The surface this binder covers is made of helices and short loops on a helix-turn-helix family protein from Bacillus. It mixes charged and polar side chains with leucine and tyrosine. The binder is an antibody Fv with a heavy chain (HC) and a light chain (LC).

Target sequence: MLNTQRIKSLRQENGHSLEYVSKALGLKFKRTYHNVEKGETGLSVEKLKKLSELYGVSINDLIK

Starting design: VH: QVQLVQSGAEVKKPGASVKVSCKASGYTSTAANIHWVRQAPGQGLEWMGYIHIALGVTKYAQNFQDRVTMTRDTSISTAYMELSRLRSDDTAVYYCARASIISTSPPRMEYWGQGTTVTVSS VL: DIVMSQSPSSLSASVGDRVTITCKSSQSLFSSDINKNYLAWYQQKPGKSPKLLIYWASILESGVPDRFSGSGSGTDFTLTISSLQPEDFATYYCQQTSGTYTFGQGTKLEIK

Here is the predicted structure of the unmutated complex.
Amino acid sequence: MLNTQRIKSLRQENGHSLEYVSKALGLKFKRTYHNVEKGETGLSVEKLKKLSELYGVSINDLIK
Amino acid sequence: QVQLVQSGAEVKKPGASVKVSCKASGYTSTAANIHWVRQAPGQGLEWMGYIHIALGVTKYAQNFQDRVTMTRDTSISTAYMELSRLRSDDTAVYYCARASIISTSPPRMEYWGQGTTVTVSS
Amino acid sequence: DIVMSQSPSSLSASVGDRVTITCKSSQSLFSSDINKNYLAWYQQKPGKSPKLLIYWASILESGVPDRFSGSGSGTDFTLTISSLQPEDFATYYCQQTSGTYTFGQGTKLEIK
């Protein structure tokens, strides 16, 4: 299960927009990534790995 | 001491390309954007774009989009900026910059390379 | 694209003076998501790389003297030097950082 609070704080601490993270993950729409942060949808293993690489954290930091 | 070390000065003719490198000294995180900024003689700072080292994701300033390519080699902690179809008004000092050597951080350019002088003359 | 305009383009001042430099953006730099303004200030001396002074419009970078301060929000921002020192004669740039990273044209601060 994603740690959506941690994921959102990483973005905000780095000053990234929803658009920036969506592009970094290869998502078509910023709303798709926004839904991930709200806990309404999950991420594939591929996208979760990209998110960990974007912030330089382990995948374990991104899950509960 | 944290340093971004850039490749040496270049002299080019109009129409050529130049490729400038920017290497982080010692170990640094790949979770960072490397920005490129240039400055023509007596002129201000002009942002050219960035590349995220780990992901390779780029963003280019609109006026360079057709001529600039940014790449990286994560195995040697090095970013590259290539500018093609050079003109005399591309004569400038080219800088690389990043926010933190450990990881991404608030949007700012805290660490700067020493600059690379590129001269384009006929 | 976001245009950044600095005022003045140059100014002369004496040691001990209070100096203000303004920066205007063509679009708001305020983000309600993070409650911050995407604005930074840099100092550059001839022949040197730029040096970061302020980010988030008002946060002083570590090691920067507290005579420097930043203020403003939205489209209008100010850099203030409360008591000018000899080492402060330089060119100053504002920069928006909201997705692209465009600079103002610079303000040259010279000794009177």
């Amino acid at each position: 299960m994603l740690n959506t609070q941690r994921i959102k704080s990483l973005r905000q601490e780095n000053g990234h927009s929803l658009e920036y993270v969506s592009k970094a993950l290869g998502l078509k729409f910023k709303r798709t990534y926004h839904n991930v942060e709200k806990g309404e949808t999950g991420l594939s293993v591929e996208k979760l790995k990209k998110l960990s690489e974007l912030y330089g954290v382990s995948i374990n930091d991104l899950i509960k | 001491q944290v340093q971004l070390v850039q490749s040496g000065a270049e002299v080019k003719k109009p129409g050529a390309s130049v490729k400038v490198s920017c290497k982080a000294s010692g170990y640094t995180s790949t979770a960072a954007n490397i920005h490129w900024v240039r400055q023509a003689p007596g002129q201000g700072l002009e942002w050219m774009g960035y590349i995220h080292i780990a992901l390779g994701v780029t963003k280019y300033a609109q006026n360079f989009q057709d001529r600039v390519t940014m790449t990286r080699d994560t195995s040697i902690s090095t970013a590259y900026m290539e500018l093609s179809r050079l003109r005399s008004d591309d004569t400038a000092v080219y800088y690389c910059a990043r926010a933190s050597i450990i990881s991404t951080s608030p949007p700012r350019m805290e660490y700067w390379g020493q600059g690379t002088t590129v001269t384009v003359s006929s | 694209d976001i245009v950044m305009s600095q005022s003045p383009s140059s100014l002369s001042a004496s040691v001990g003076d209070r100096v203000t430099i303004t920066c205007k953006s063509s679009q708001s730099l305020f983000s309600s998501d993070i409650n911050k303004n995407y604005l930074a200030w840099y100092q550059q001396k001839p022949g040197k790389s730029p040096k970061l002074l302020i980010y988030w419009a008002s946060i002083l970078e570590s090691g920067v003297p507290d005579r420097f301060s930043g203020s403003g929000s939205g489209t209008d921002f100010t850099l203030t030097i409360s008591s000018l020192q000899p080492e402060d004669f330089a060119t100053y740039y504002c920069q928006q950082t909201s997705g692209t990273y465009t600079f103002g044209q610079g303000t040259k601060l010279e000794i009177k």

Residues are numbered sequentially along each chain, not by an antibody scheme. Binder residues carry HC or LC, and all others belong to the target. Every structure and effect described here comes from computation, with no experimental measurement.

At the start, CDR-H2 supplies much of the contact. HC Y50, HC L55 and HC V57 cover target Y20, K23, A24, K50 and L54, while HC H52 and HC T58 hydrogen-bond to L54 and K23, respectively. CDR-H3 reaches target N14, and CDR-L1 meets Q12 and G15. Each mutant is built from, and compared with, the best design so far, called the working design.

What happens with HC S100T + LC S31N?

Prediction: Computed binding goes up, and this mutant becomes the working design. Neither serine has a steady contact, whereas the threonine in CDR-H3 grazes target N14 and the asparagine in CDR-L1 grazes Q12. Nearby, HC I101 now packs against Y55 and HC S103 bonds to R6, though HC T104 loses its bond to N14. The benefit may come from a resettled CDR-H3, and neither mutation can be credited alone.

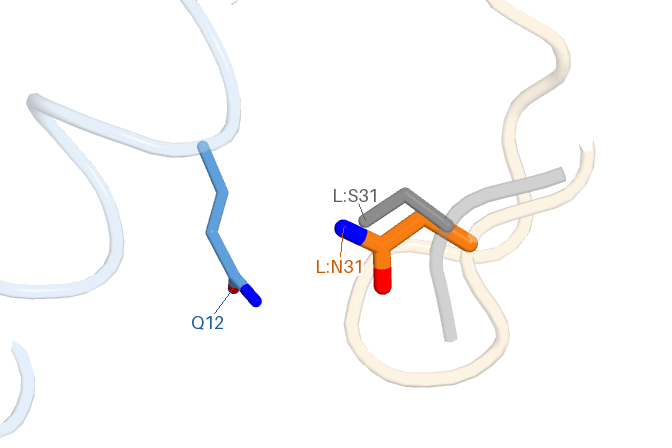
LC S31N near target Q12, with the old binder laid onto the new pose, the old side chain gray, the new one orange and the target's residues blue. Throughout, dashed lines are the polar contacts of just the one model drawn; some don't hold up in repeat predictions, and the text doesn't count them.

How does HC S103R + HC P106Y, in CDR-H3, fare?

Prediction: Predicted binding is essentially unchanged, so the working design stays. HC S103 hydrogen-bonds to target R6 and, through its backbone, to N14 and Y55, and arginine keeps none of this. Tyrosine only brushes E13, as proline does. The contacts do not explain why the lost bonds cost so little.

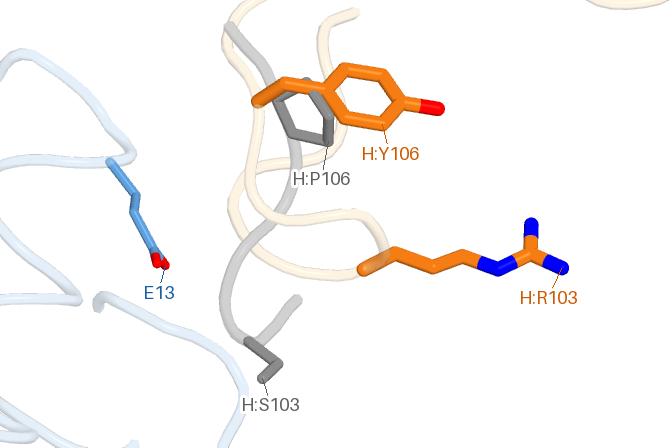
HC S103R + HC P106Y near target E13, with the old binder superimposed on the new pose.

What does HC H52F + HC T58D do in CDR-H2?

Prediction: The mutant is predicted to bind far more weakly. Phenylalanine lies against target E53 and L54 but has no polar atom to replace histidine's hydrogen bond to the L54 backbone. Aspartate keeps the backbone bond to K23 and trades threonine's side-chain bond for a salt bridge. The missing histidine bond is a plausible cause, although the pair cannot be separated here.

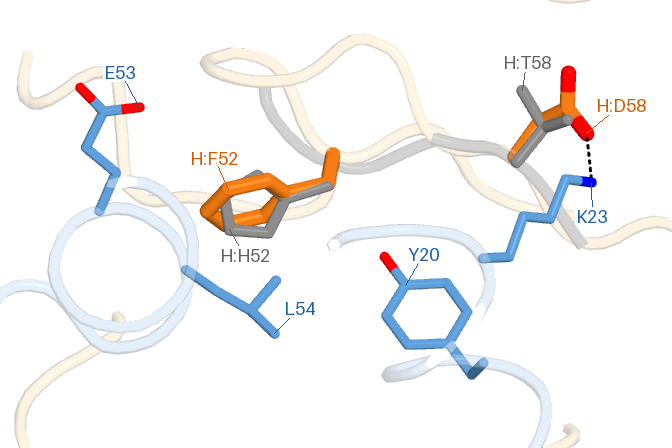
HC H52F + HC T58D with target Y20, K23, E53 and L54.

What about HC N33E + HC T104S + HC P106R?

Prediction: The combination is predicted to be tolerated, with no clear gain, and is not kept. In CDR-H1, glutamate turns a faint contact with target H16 into a hydrogen bond. In CDR-H3, serine gives up threonine's packing against L10 and E13, arginine finds no steady partner, and HC S103 loses its bond to R6. Gains and losses may cancel.

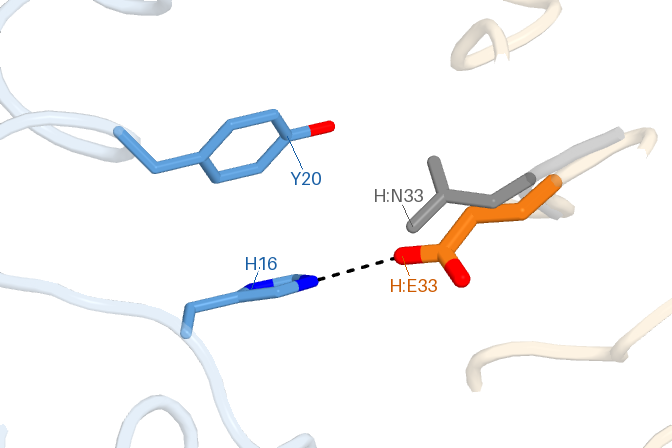
HC N33E beside target H16 and Y20.

What does HC P106R do by itself?

Prediction: Computed binding goes down. Proline's light touch on target E13 disappears, and arginine makes no lasting contact. HC S105 gains contacts with E13 and N14, but HC P107 leaves N14, and HC S103 holds R6 through its backbone instead of its side chain. Proline restricts backbone motion, so it may help to shape the loop in this design.

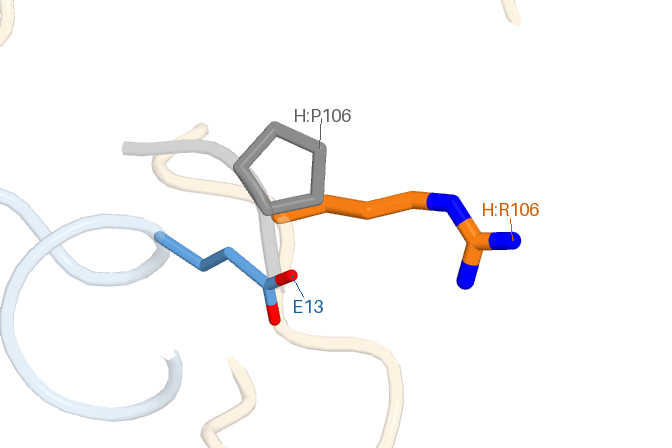
HC P106R beside target E13.

How does the binder respond to HC H52F + HC S105N?

Prediction: This pair is expected to hurt badly. Phenylalanine again loses the bond to the target L54 backbone, and asparagine drops serine's slight contacts with E13 and N14. HC V57 also comes away from K23, and LC I34 from E13. Two large setbacks now share HC H52F, which suggests that an aromatic ring cannot stand in for histidine's hydrogen bond.

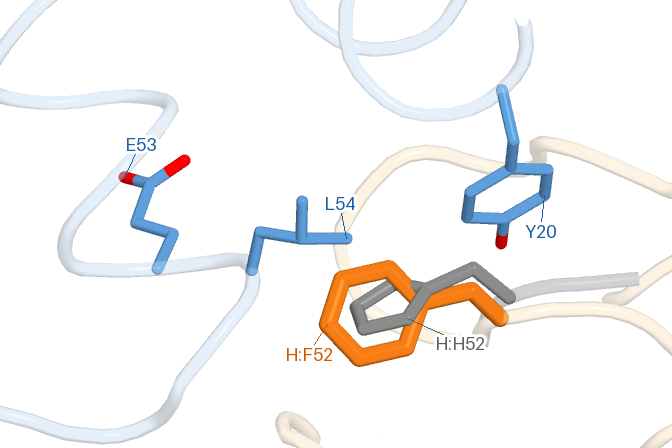
HC H52F with target Y20, E53 and L54.

What follows from HC N33F alone?

Prediction: Predicted binding is greatly reduced. Asparagine only skims target H16 and Y20, while phenylalanine packs against H16. However, K23 loses both its packing with HC V57 and its bond to the HC T58 backbone, and LC I34 parts from E13. The bulky ring seems to gain a local contact by displacing the wider interface.

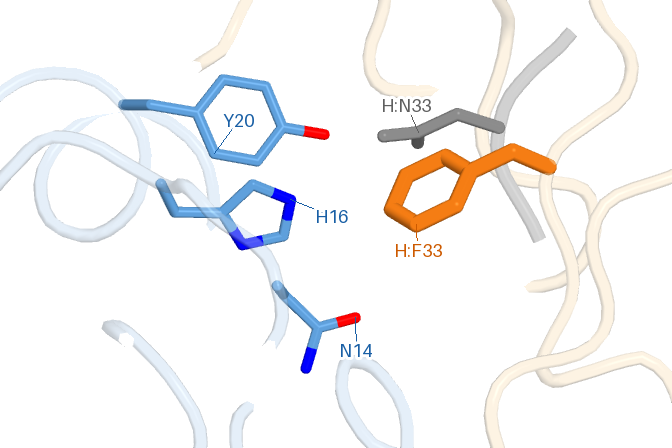
HC N33F with target N14, H16 and Y20.

Where does HC P106G + LC D33L + LC S98F lead?

Prediction: The mutant is predicted to bind more weakly. LC D33, in CDR-L1, forms a salt bridge with target K8 and a hydrogen bond with Q12, and leucine can make neither. Phenylalanine in CDR-L3 rests on G15, glycine loses the touch on E13, and HC S103 releases R6. Removing the aspartate is a likely cost, though a looser CDR-H3 may contribute.

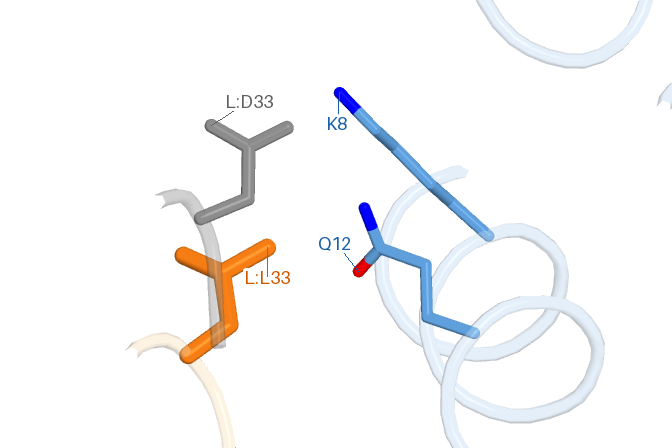
LC D33L beside target K8 and Q12.

What is the effect of HC S103A?

Prediction: It is predicted to be damaging. Alanine lacks the hydroxyl that bonds to target R6, and the backbone bonds to N14 and Y55 vanish too, leaving only glancing contacts. A side chain can evidently influence how its backbone sits. Still, the earlier mutant containing HC S103R loses the same bonds without a clear penalty, so their value seems to depend on context.

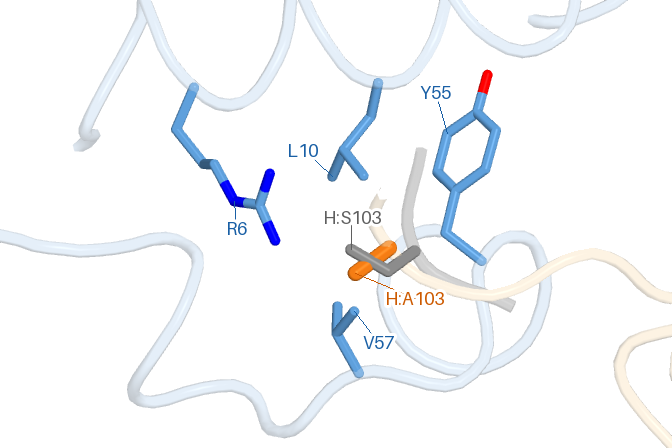
HC S103A with target R6, L10, Y55 and V57.

And what of HC S103P + HC P106K?

Prediction: Computed binding goes down sharply. The new proline packs against target V57 but makes none of serine's hydrogen bonds, and lysine has no stable partner. At N14, a bond from HC S105 appears while packing from HC P107 is lost. Proline has neither a hydroxyl nor a backbone NH, and moving it along the loop may also favor a less suitable shape.

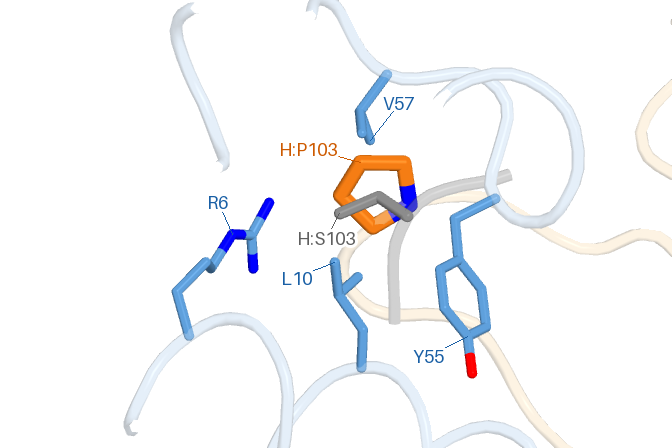
HC S103P with target R6, L10, Y55 and V57.

How does HC I101H + LC I34H turn out?

Prediction: It is expected to hurt severely. HC I101 lies against target H16 and Y55, and LC I34 against Q12 and E13. With the histidines, the binder cannot be placed reliably on the target, so their contacts are unknown. One or both sites may prefer an aliphatic side chain to a polar ring.

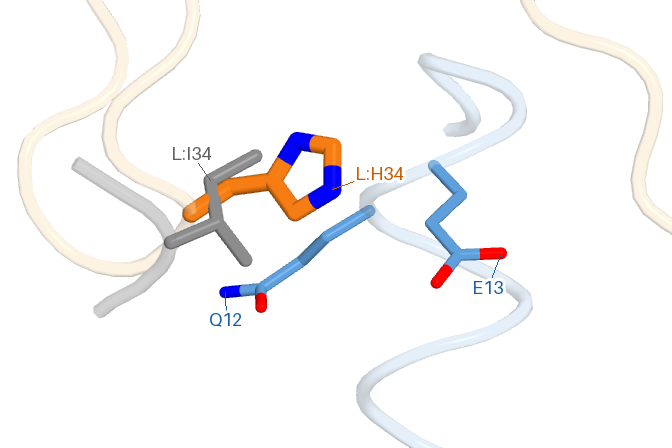
LC I34H with target Q12 and E13.

What does HC N33E do on its own?

Prediction: The mutant is predicted to bind more tightly and becomes the working design. Glutamate, longer than asparagine, reaches target H16 with a hydrogen bond, although HC S103 loses its bond to R6. Compared with phenylalanine, a flexible polar side chain appears to engage H16 with less disruption. The two accompanying mutations probably mask this benefit in the earlier triple mutant.

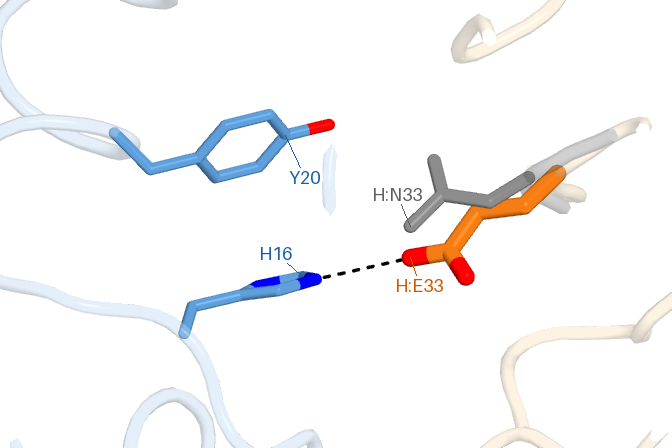
HC N33E with target H16 and Y20.

What comes of HC P106R + HC M109E + LC G99H?

Prediction: Predicted binding is improved, and all three mutations enter the working design. Arginine now hydrogen-bonds to the backbone of target Y55 and G56 and packs against G56. Histidine, in CDR-L3, keeps glycine's backbone bond with G15 and adds contact with S17. Neither residue at HC 109 touches the target steadily. HC I102 and HC T104 gain bonds to N14 and R6, respectively, while HC P107 leaves N14. Arginine suits the exposed carbonyls at a helix end, but given its earlier results, it seems to reach them only in the right surroundings. No single mutation can take the credit.

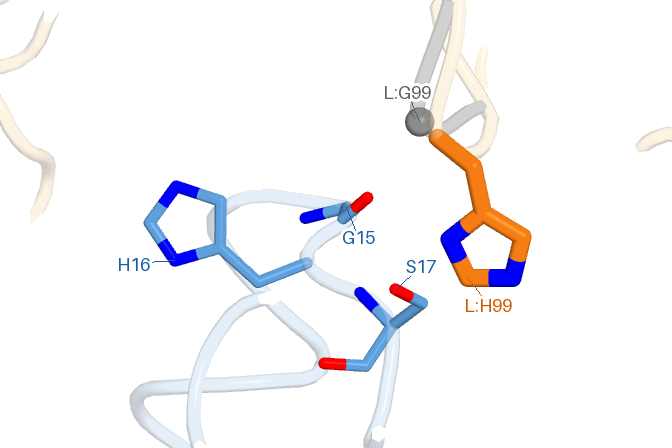
LC G99H with target G15, H16 and S17.

How does HC L55Y + HC S103T + LC S98G compare?

Prediction: The set is predicted to be highly damaging. In CDR-H2, tyrosine gains a bond to target E53 and contact with K50 but abandons leucine's packing against L54. Threonine settles against L10 and V57, and glycine grazes G15 as serine does. HC T58 loses its side-chain bond to K23, and HC K59 leaves Y20. A disturbed CDR-H2 may outweigh the new contacts.

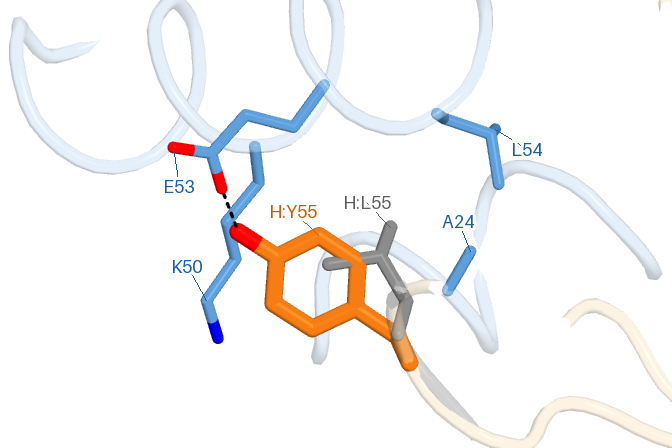
HC L55Y with target A24, K50, E53 and L54.

What happens with LC Y38L, in CDR-L1?

Prediction: Predicted binding is reduced. Tyrosine bonds to the target Q12 backbone and packs against Q12 and G15, whereas the shorter leucine scarcely reaches Q12 and E13. LC H99 also loses its hold on G15 and S17, and HC T58 its side-chain bond to K23. The ring and hydroxyl probably help to seat the light chain on this target loop.

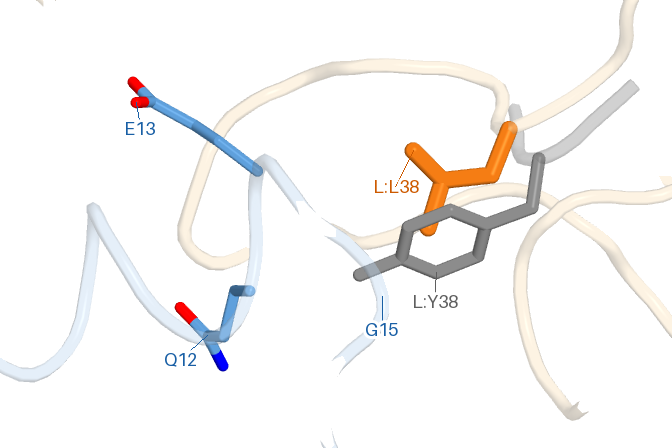
LC Y38L with target Q12, E13 and G15.

What if HC R106P + LC N31S + LC H99G restores three starting residues?

Prediction: Computed binding goes down. Proline gives up the bonds to target Y55 and G56 for faint contacts with E13 and N14. Serine loses the touch on Q12, glycine holds neither G15 nor S17, and HC T104 releases R6. Some packing is gained elsewhere, apparently too little. HC E109 remains, so it does not preserve the predicted advantage without the reverted residues.

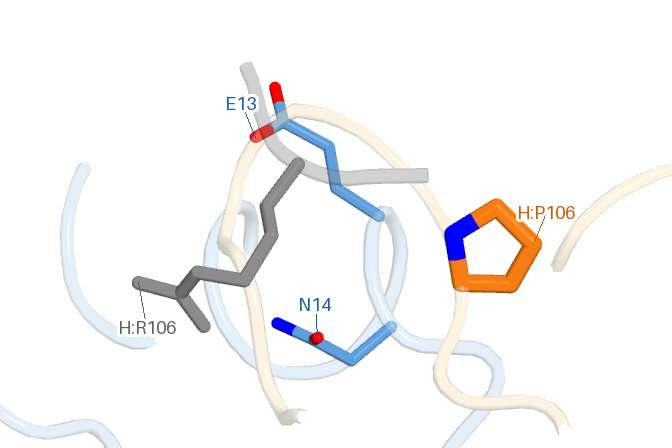
HC R106P near target E13 and N14, with the old binder overlaid on the new pose.

What is the result of HC V57L + LC Y38L + LC H99N?

Prediction: The mutant is predicted to bind much more weakly. HC L57 covers target Y20, K23 and A24 as valine does, but neighboring HC T58 and HC K59 lose contacts. LC L38 again lacks the bond to Q12, and asparagine holds neither G15 nor S17. New light-chain contacts with S9 and N14 do not appear to compensate. The drop exceeds that of LC Y38L alone, suggesting a further cost from one or both of the other mutations.

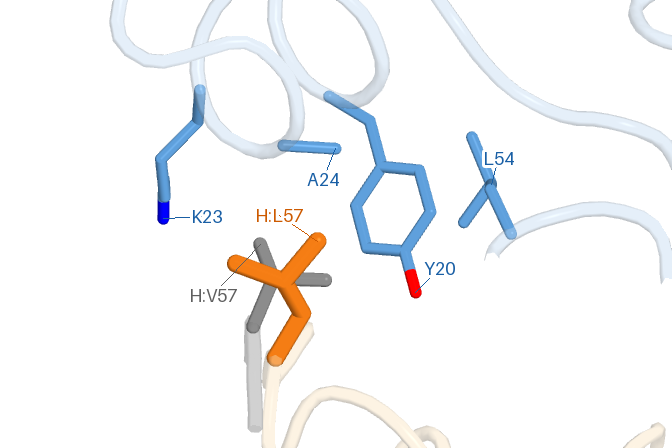
HC V57L with target Y20, K23, A24 and L54.

The best design overall carries HC N33E + HC S100T + HC P106R + HC M109E + LC S31N + LC G99H. It is predicted to bind far more tightly than the starting design, and its interface is modelled with confidence.

Final design: VH: QVQLVQSGAEVKKPGASVKVSCKASGYTSTAAEIHWVRQAPGQGLEWMGYIHIALGVTKYAQNFQDRVTMTRDTSISTAYMELSRLRSDDTAVYYCARATIISTSRPREEYWGQGTTVTVSS VL: DIVMSQSPSSLSASVGDRVTITCKSSQSLFNSDINKNYLAWYQQKPGKSPKLLIYWASILESGVPDRFSGSGSGTDFTLTISSLQPEDFATYYCQQTSHTYTFGQGTKLEIK

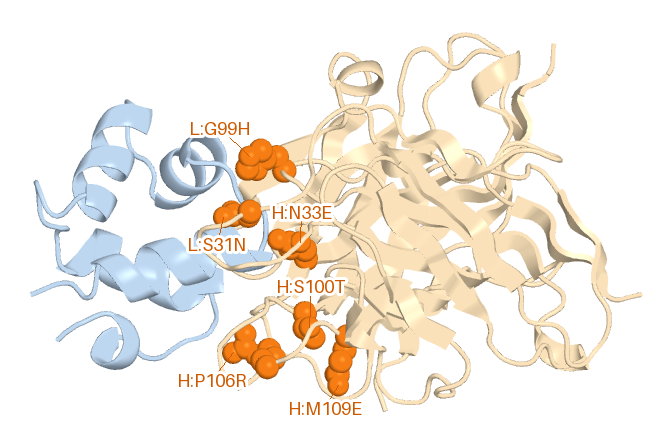
The whole final complex, with the target pale blue, the binder pale orange and side chains that differ from the start as orange spheres.

Against this target, the predictions favor a closely fitted CDR-H2, with histidine at HC 52 bonding to the L54 backbone and threonine at HC 58 holding K23. Around them, HC Y50, HC L55 and HC V57 provide aromatic and aliphatic packing. They also favor glutamate at HC 33 for target H16 and isoleucine at HC 101 for Y55. Arginine at HC 106 suits the backbone of Y55 and G56, but is favored only in the design that also has HC E109 and LC H99.

On the light chain, the predictions favor an acid at LC 33 for target K8 and Q12, isoleucine at LC 34 against Q12 and E13, tyrosine at LC 38 for the Q12 backbone, and histidine at LC 99 beside G15 and S17. They argue against phenylalanine at HC 33, alanine at HC 103 and leucine at LC 38. From combined mutations only, they also caution against phenylalanine at HC 52, tyrosine at HC 55, proline at HC 103 and histidines in place of the two isoleucines. Extra packing is seldom predicted to pay when it displaces existing hydrogen bonds, especially those to the target's backbone.